The starting design is a nanobody modelled with its three binding loops, CDR1 to CDR3, against a mostly helical surface of its target, a helix-turn-helix transcriptional regulator from Psychrosphaera. Every structure and binding verdict here comes from computation rather than experiment.

Target sequence: MMLLINPDHLSKREKEVYSHIIQGRSQKEIADKLYICIRTVKFHCGNIYQKLKVKNKIDLIKQINLMEQSDIKQIRIAESGPKFR

Starting nanobody: QVQLQESGGGLVQAGGSLRLSCAASGSTFNIYSMGWYRQAPGKEREFVAGINTFGNDRYADSVKGRFTISRDNAKNTVYLQMNSLKPEDTAVYYCAVFYVRPGSSGSGGLEAYRYWGQGTQVTVSS

Structure prediction before any mutation:
């Protein structure tokens, strides 16, 4: 299968900003850690949210929480099935 | 790749207390949640407690009020304080992390993984 580059996936810098967001850092903390201004962090956040198809930070965190809840349920189902053997 | 080191298990009488610890190392950058699952012999592995990077903790109903989870983000370490232990709490306790990164080229979106520790035995005698 030929691999196509998706123009909407996160850039290297956006992946760095994303990781700080999910670690609970504020925009000011991100700016300080990456040695950039808060305006630049806001610009990266906007691009991240657009590319991940979420409205904002709250929506991103909600999506991750839903993924985690689904994962917890999936683990229970798998263990009750094959693990009874 | 994330590596997990558990400690603090052991034998305790009913009504007693234990404190479990789990330190994460390696590629910890995208860890979103840390927590504990447990598995008794012949039973399903079940969720016990979890805490995300924002400090939001969650507990299985069977342990609410008795167990407390906490997290030291600087040490990438999660703790489970287990009080008022019952024989029904006897199990292997597994540290677990929920790791979420942006997808690689061609997959898009978010990719999530759960990594497990080796487990530590907790035995509560009556």
């Amino acid at each position: 299968m030929m691999l196509l580059i998706n123009p909407d996936h996160l850039s290297k810098r956006e992946k760095e900003v994303y990781s700080h967001i999910i670690q609970g850092r504020s925009q000011k903390e991100i700016a300080d850690k990456l040695y950039i201004c808060i305006r630049t962090v806001k610009f990266h956040c906007g691009n991240i949210y657009q590319k991940l198809k979420v409205k904002n930070k709250i929506d991103l965190i909600k999506q991750i929480n839903l993924m985690e809840q689904s994962d917890i349920k999936q683990i229970r189902i798998a263990e009750s099935g094959p693990k009874f053997r | 790749q994330v590596q997990l080191q558990e400690s603090g298990g052991g034998l305790v009488q009913a009504g007693g207390s234990l404190r479990l610890s789990c330190a994460a190392s390696g590629s910890t950058f995208n860890i979103y949640s840390m927590g504990w699952y447990r598995q008794a012999p012949g039973k399903e592995r079940e969720f016990v407690a979890g805490i995300n990077t924002f400090g939001n903790d969650r507990y299985a109903d069977s342990v609410k009020g008795r167990f407390t989870i906490s997290r030291d983000n600087a040490k990438n370490t999660v703790y489970l304080q287990m009080n008022s232990l019952k024989p029904e709490d006897t199990a292997v306790y597994y540290c677990a992390v929920f790791y979420v990164r942006p997808g690689s080229s061609g997959s898009g979106g978010l990719e999530a993984y759960r990594y497990w520790g080796q487990g530590t035995q907790v035995t509560v005698s009556s």

Numbering runs sequentially along each chain, and residues belong to the binder unless marked as the target's. Tyr32, Phe54, Phe98, Val100, Pro102 and Leu110 cover a largely hydrophobic patch that includes target Tyr18, Ile61, Ile64 and Met67. CDR1 hydrogen-bonds to target Ser19 and Gln23, while Arg58 and Arg114 pair with target Glu68 and Asp71. Each variant mutates the baseline, the best design so far, and its mutations carry forward only if it improves on that design.

## Variant 1

Problem: Is Arg58Gln with Phe98Tyr worth pursuing for binding?

Solution: No, predicted binding is far worse. Glutamine cannot replace the salt bridge to target Glu68, and tyrosine adds a hydroxyl where Phe98 lay against target Met67, Glu68 and Asp71. Either could hurt, but no reliable pose emerges.

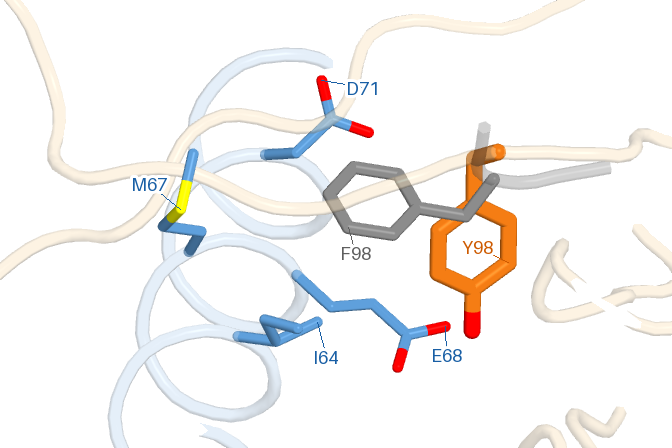
Phe98Tyr is overlaid on the baseline pose, with the old side chain gray, the new one orange, and target Ile64, Met67, Glu68 and Asp71 blue. These views use one predicted model apiece and draw its polar contacts as dashes; the text goes by what most predictions agree on, which may be fewer bonds.

## Variant 2

Problem: Will Phe98Lys and Ser105Ala let the binder engage more strongly?

Solution: No, far less strongly in the model, and its placement is uncertain. Ser105 only grazed the target, so the likelier cause is swapping a flat ring for a flexible, charged chain beside target Met67.

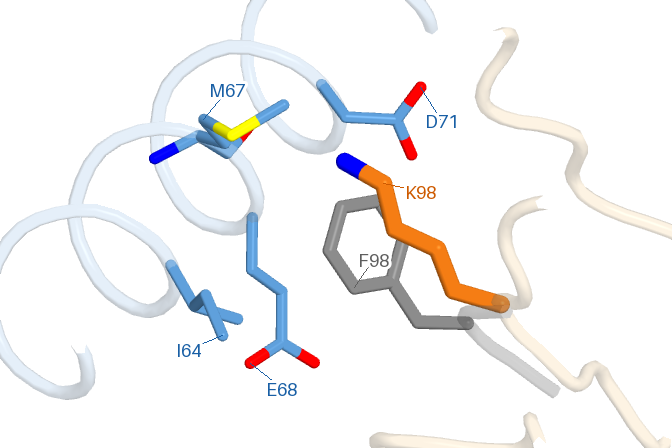
Phe98Lys is overlaid on the baseline pose near target Met67, Glu68 and Asp71.

## Variant 3

Problem: Could Tyr32Arg, Gly103Tyr and Gly109Glu cost the binder some grip?

Solution: Yes, the predicted grip loosens greatly, leaving no dependable pose. Tyr32 rested on target Ile61 and Ile64 and hydrogen-bonded to target Asn65, a double role arginine may fill poorly. Replacing the glycines could also restrict CDR3.

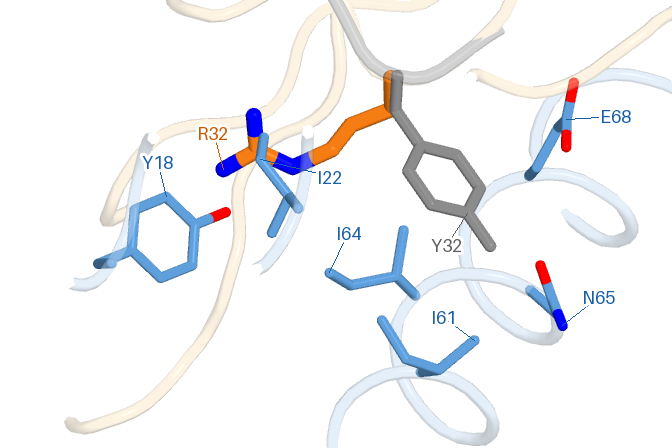
Tyr32Arg is overlaid on the baseline pose near target Ile61, Ile64 and Asn65.

## Variant 4

Problem: Is Thr53Phe with Ala112Gly worth pursuing?

Solution: Yes, it is predicted to bind better and becomes the baseline. In CDR2, Phe53 gives up threonine's hydrogen bond to the backbone of target Ile22 but still leans on target Gln23. The binder shifts, so the Thr28 and Ile31 backbones bond to that glutamine and Phe54 reaches target Ile22. This reseating may explain the gain, and either mutation could drive it.

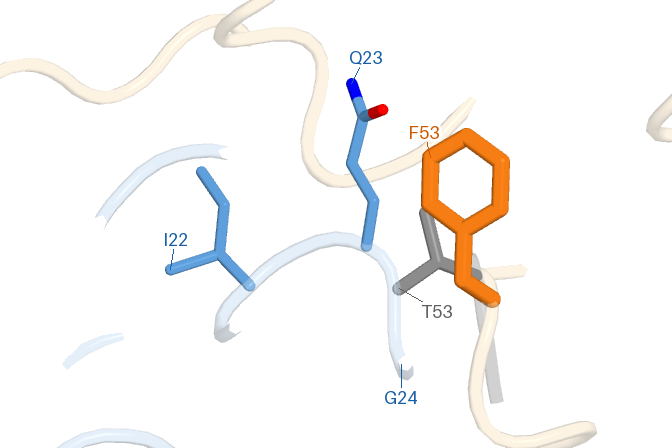
Thr53Phe appears beside target Ile22, Gln23 and Gly24.

## Variant 5

Problem: Will Ser104Asn, Leu110Ile and Tyr113Arg strengthen engagement?

Solution: No, computed engagement weakens. In CDR3, Ile110 gains target Leu60 but loses target Tyr18, suggesting that leucine's shape fits this patch better. Positions 104 and 113 also lose their faint contacts.

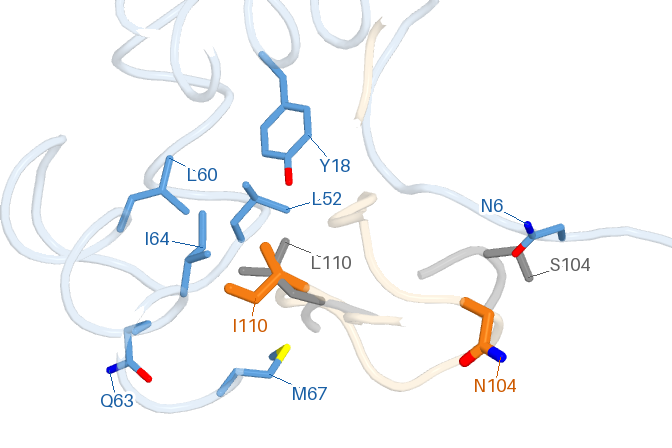
Leu110Ile and Ser104Asn appear with target Tyr18, Leu52, Leu60 and Met67.

## Variant 6

Problem: Could Pro102Ser and Tyr113Phe loosen the grip?

Solution: Yes, the modelled grip loosens sharply. Pro102 nestled against target Leu10 and Tyr18, whereas serine merely brushes target Leu52. Tyr113 had little contact to lose, so the loss of proline's rigid, nonpolar ring is the likelier cause.

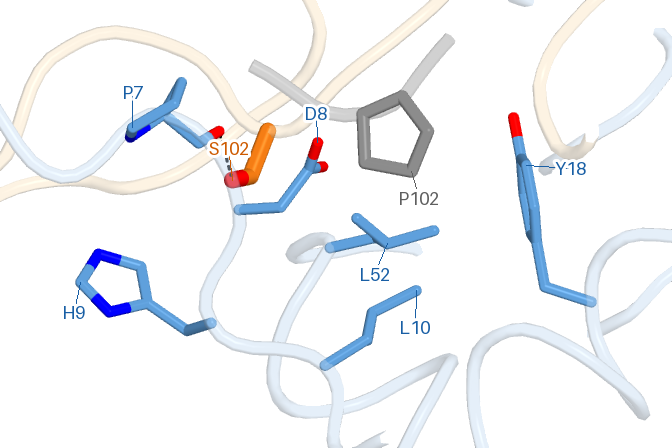
Pro102Ser appears with target Leu10, Tyr18 and Leu52.

## Variant 7

Problem: Does Thr28Asp with Asn30Arg merit pursuing?

Solution: No, expected binding is far worse, with no trustworthy pose. Thr28 bonded through its backbone to target Gln23, and Asn30 to target Ser19. New charges may sit poorly against these neutral partners.

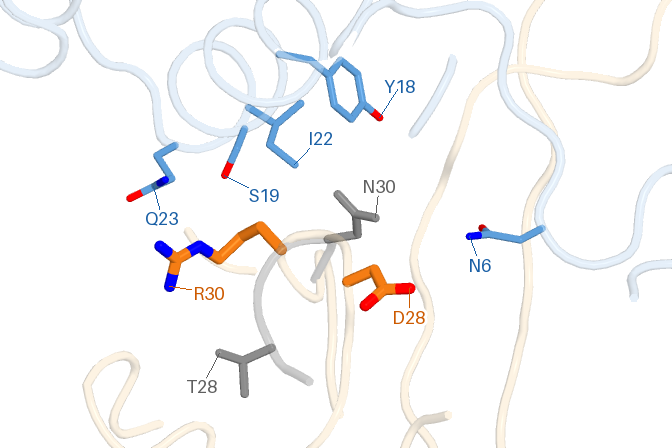
Asn30Arg and Thr28Asp appear with target Tyr18, Ser19 and Gln23.

## Variant 8

Problem: Will Phe29Ser and Ser104Thr help the binder engage more strongly?

Solution: Yes, more strongly by prediction, and both join the baseline. Ser29 loses the ring's contact with target Ser19 but keeps the backbone bond to target Gln23, so the ring seems dispensable. Thr104 turns a glancing contact with target His9 into a backbone hydrogen bond, and Trp116 reaches target Ser80. The credit cannot be divided between the mutations.

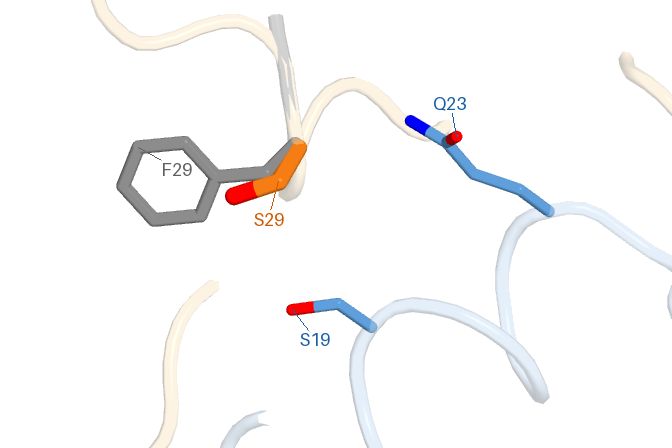
Phe29Ser appears beside target Ser19 and Gln23.

## Variant 9

Problem: Could Asn30Phe and Asp57Pro cost some grip?

Solution: No, the predicted grip stays about the same, so neither is kept. Phe30 exchanges a hydrogen bond to target Ser19 for packing against target Tyr18 and Ser19, perhaps an even trade. Position 57 stays off the interface, and Trp116 loses target Ser80.

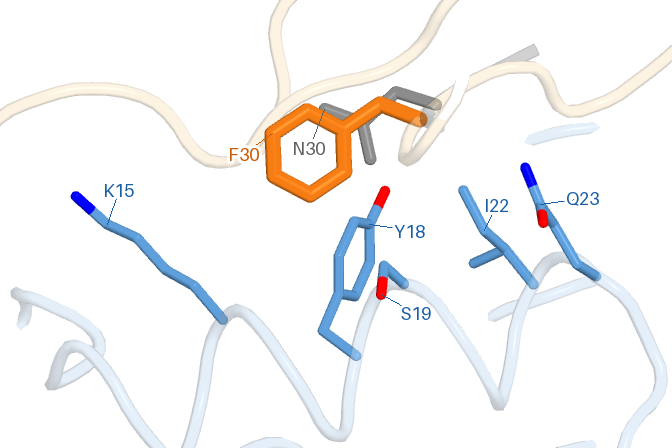
Asn30Phe appears beside target Tyr18 and Ser19.

## Variant 10

Problem: Is Ser33Ala with Phe54Ile worth pursuing?

Solution: No, modelled binding is far worse and the pose unresolved. Alanine lacks the hydroxyl that bonded to target Glu68. Isoleucine may also fail to span the surface Phe54 covered on target Ile22, Gly24, Lys57 and Ile61.

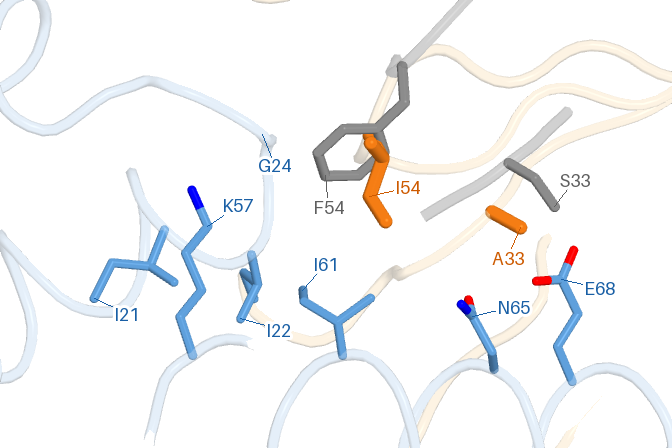
Phe54Ile and Ser33Ala appear with target Ile22, Lys57, Ile61 and Glu68.

## Variant 11

Problem: Will Ser29Thr, Asn52His and Tyr115Thr strengthen engagement?

Solution: No, it is predicted to weaken. Positions 29 and 31 lose their backbone bonds to target Gln23, possibly because branched threonine disturbs CDR1. Position 52 still only skims the target, and position 115 has no lasting contact before or after.

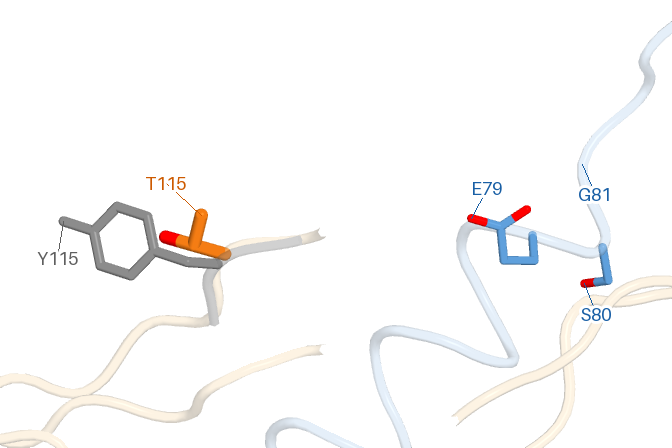
Tyr115Thr appears with target Glu79, Ser80 and Gly81.

## Variant 12

Problem: Could Tyr32Trp and Arg114Val weaken the binder's hold?

Solution: Yes, the computed hold is much weaker. Trp32 retains hydrophobic packing but bonds to target Glu68 instead of Asn65. Val114 meets target Ile75 but forfeits the salt bridge to target Asp71, and Thr28 loses its backbone bond. Packing apparently cannot make up for these polar links.

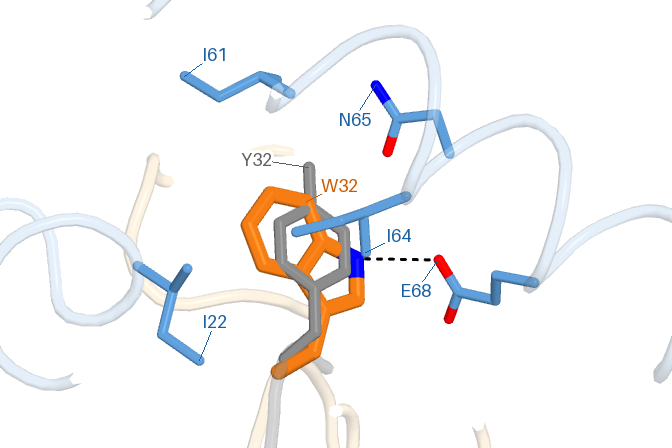
Tyr32Trp appears among target Ile61, Ile64, Asn65 and Glu68.

## Variant 13

Problem: Is Tyr32Asp with Asn52Ser worth taking further?

Solution: No, predicted binding is far worse, without a settled pose. Asn52 made little contact, so suspicion falls on Asp32, which puts a short, negative side chain where a ring covered target Ile61 and Ile64.

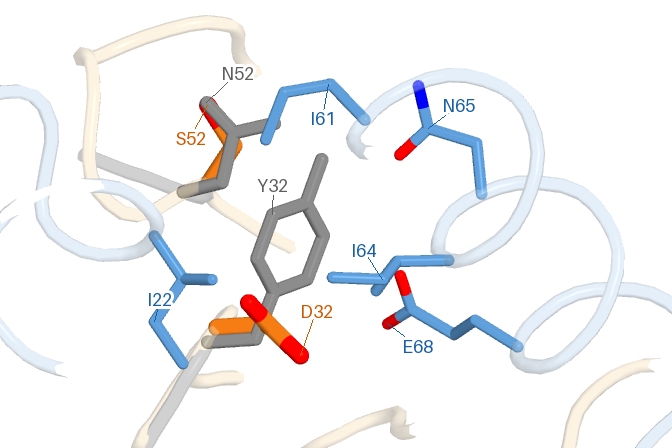
Tyr32Asp and Asn52Ser are overlaid on the baseline pose near target Ile61, Ile64 and Asn65.

## Variant 14

Problem: Will Asn30Phe, Ser107Gly and Glu111Ser let the binder engage more strongly?

Solution: No, about as strongly in the model, so the baseline stands. Phe30 again trades its hydrogen bond for contact with target Tyr18 and Ser19, while Trp116 loses target Ser80. Positions 107 and 111 remain peripheral.

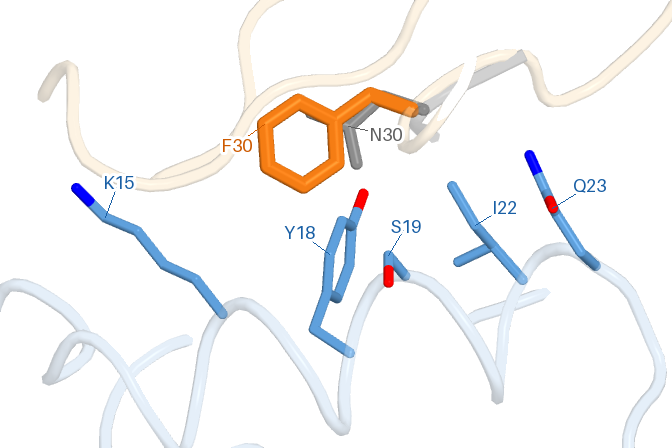
Asn30Phe appears with target Lys15, Tyr18 and Ser19.

## Variant 15

Problem: Could Tyr32Val, Phe98Lys and Arg114Tyr cost some grip?

Solution: Yes, the expected grip loosens greatly. Lys98 and Tyr114 find hydrogen bonds to the target's backbone, but the binder shifts. The bond to target Asn65, the salt bridge to target Asp71 and the Thr28 and Ile31 bonds to target Gln23 all disappear, apparently outweighing the new contacts.

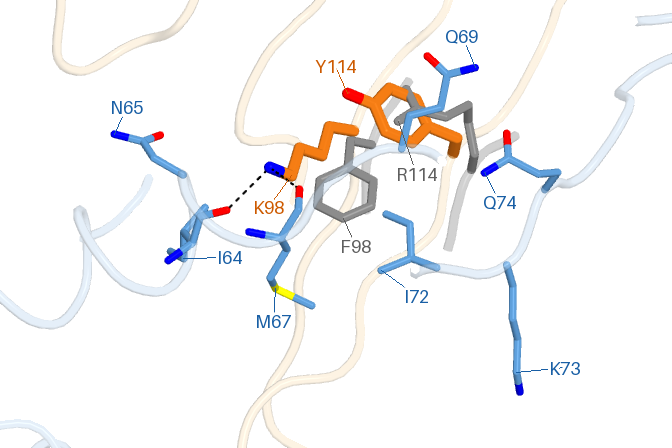
Arg114Tyr and Phe98Lys appear with target Ile64, Met67, Gln69 and Ile72.

## Variant 16

Problem: Is Gly103Leu with Leu110Tyr worth pursuing?

Solution: No, it is predicted to bind worse despite added CDR1 contacts. Position 103 still just grazes target His9. Tyr110 reaches target Leu60 and Gln63 but leaves target Tyr18 and Ile64, again suggesting that leucine bridges this patch better.

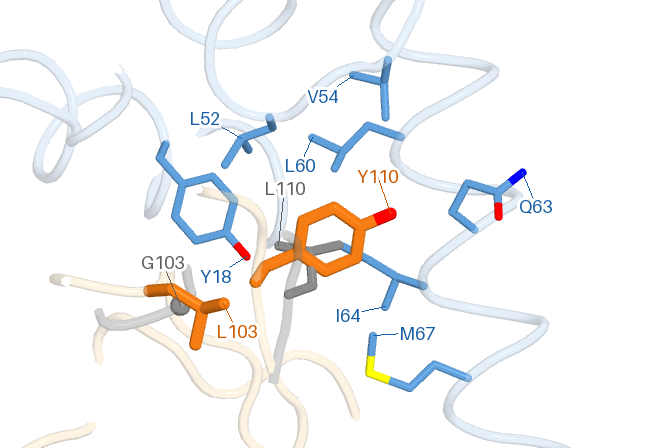
Leu110Tyr and Gly103Leu appear with target Tyr18, Leu60, Gln63 and Ile64.

## Variant 17

Problem: Will Asn30Phe, Tyr99Glu and Gly103Ala strengthen engagement?

Solution: Yes, predicted engagement is stronger, and all three join the baseline. Phe30 swaps its hydrogen bond for packing on target Tyr18 and Ser19, as it did twice without a gain. Position 99 has no stable contact, position 103 still skims target His9, Thr104 loses its bond to that histidine, and Trp116 leaves target Ser80. These contacts do not explain the improvement.

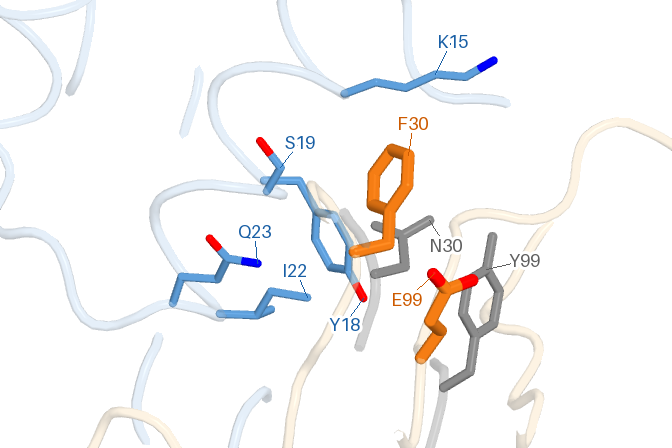
Asn30Phe and Tyr99Glu appear with target Tyr18, Ser19 and Ile22.

## Variant 18

Problem: Could Ser29His, Ser107Tyr and Gly109Leu loosen the grip?

Solution: Yes, the modelled grip is far looser. Leu109 adds packing against target Leu52 and Lys53, and position 107 remains marginal, but His29 loses the backbone bond to target Gln23. That loss, or reduced CDR3 flexibility, may be responsible.

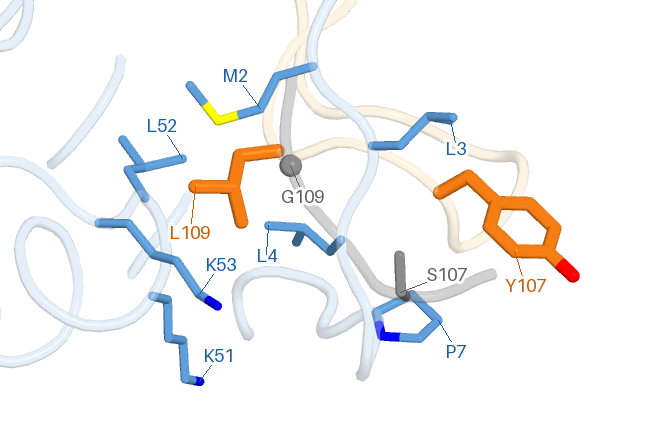
Gly109Leu and Ser107Tyr appear with target Pro7, Leu52 and Lys53.

## What this target wants

The best design is variant 17, predicted to bind far better than the start, with a confidently modelled interface. It carries Phe29Ser, Asn30Phe, Thr53Phe, Tyr99Glu, Gly103Ala, Ser104Thr and Ala112Gly.

Final nanobody: QVQLQESGGGLVQAGGSLRLSCAASGSTSFIYSMGWYRQAPGKEREFVAGINFFGNDRYADSVKGRFTISRDNAKNTVYLQMNSLKPEDTAVYYCAVFEVRPATSGSGGLEGYRYWGQGTQVTVSS

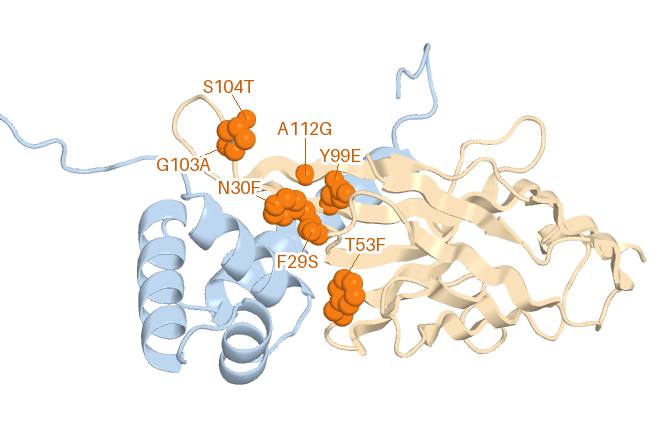
The final complex shows the target in pale blue and the binder in pale orange, with side chains that differ from the start as orange spheres.

The predictions favor a closely fitted hydrophobic center: Tyr32 and Phe54 around target Ile61, Phe98 on target Met67, and Pro102 and Leu110 against target Tyr18. Around it, they favor a hydroxyl at 33 for target Glu68, a positive charge at 114 for target Asp71, and a CDR1 backbone bonded to target Gln23, with small serine at 29 and room for rings at 30 and 53.

They disfavor charges at 32 or 98, reshaping Leu110, larger side chains at 29, and new packing that comes at the cost of the links to target Gln23 or Asp71. Because every variant combines mutations, each of these preferences remains an inference.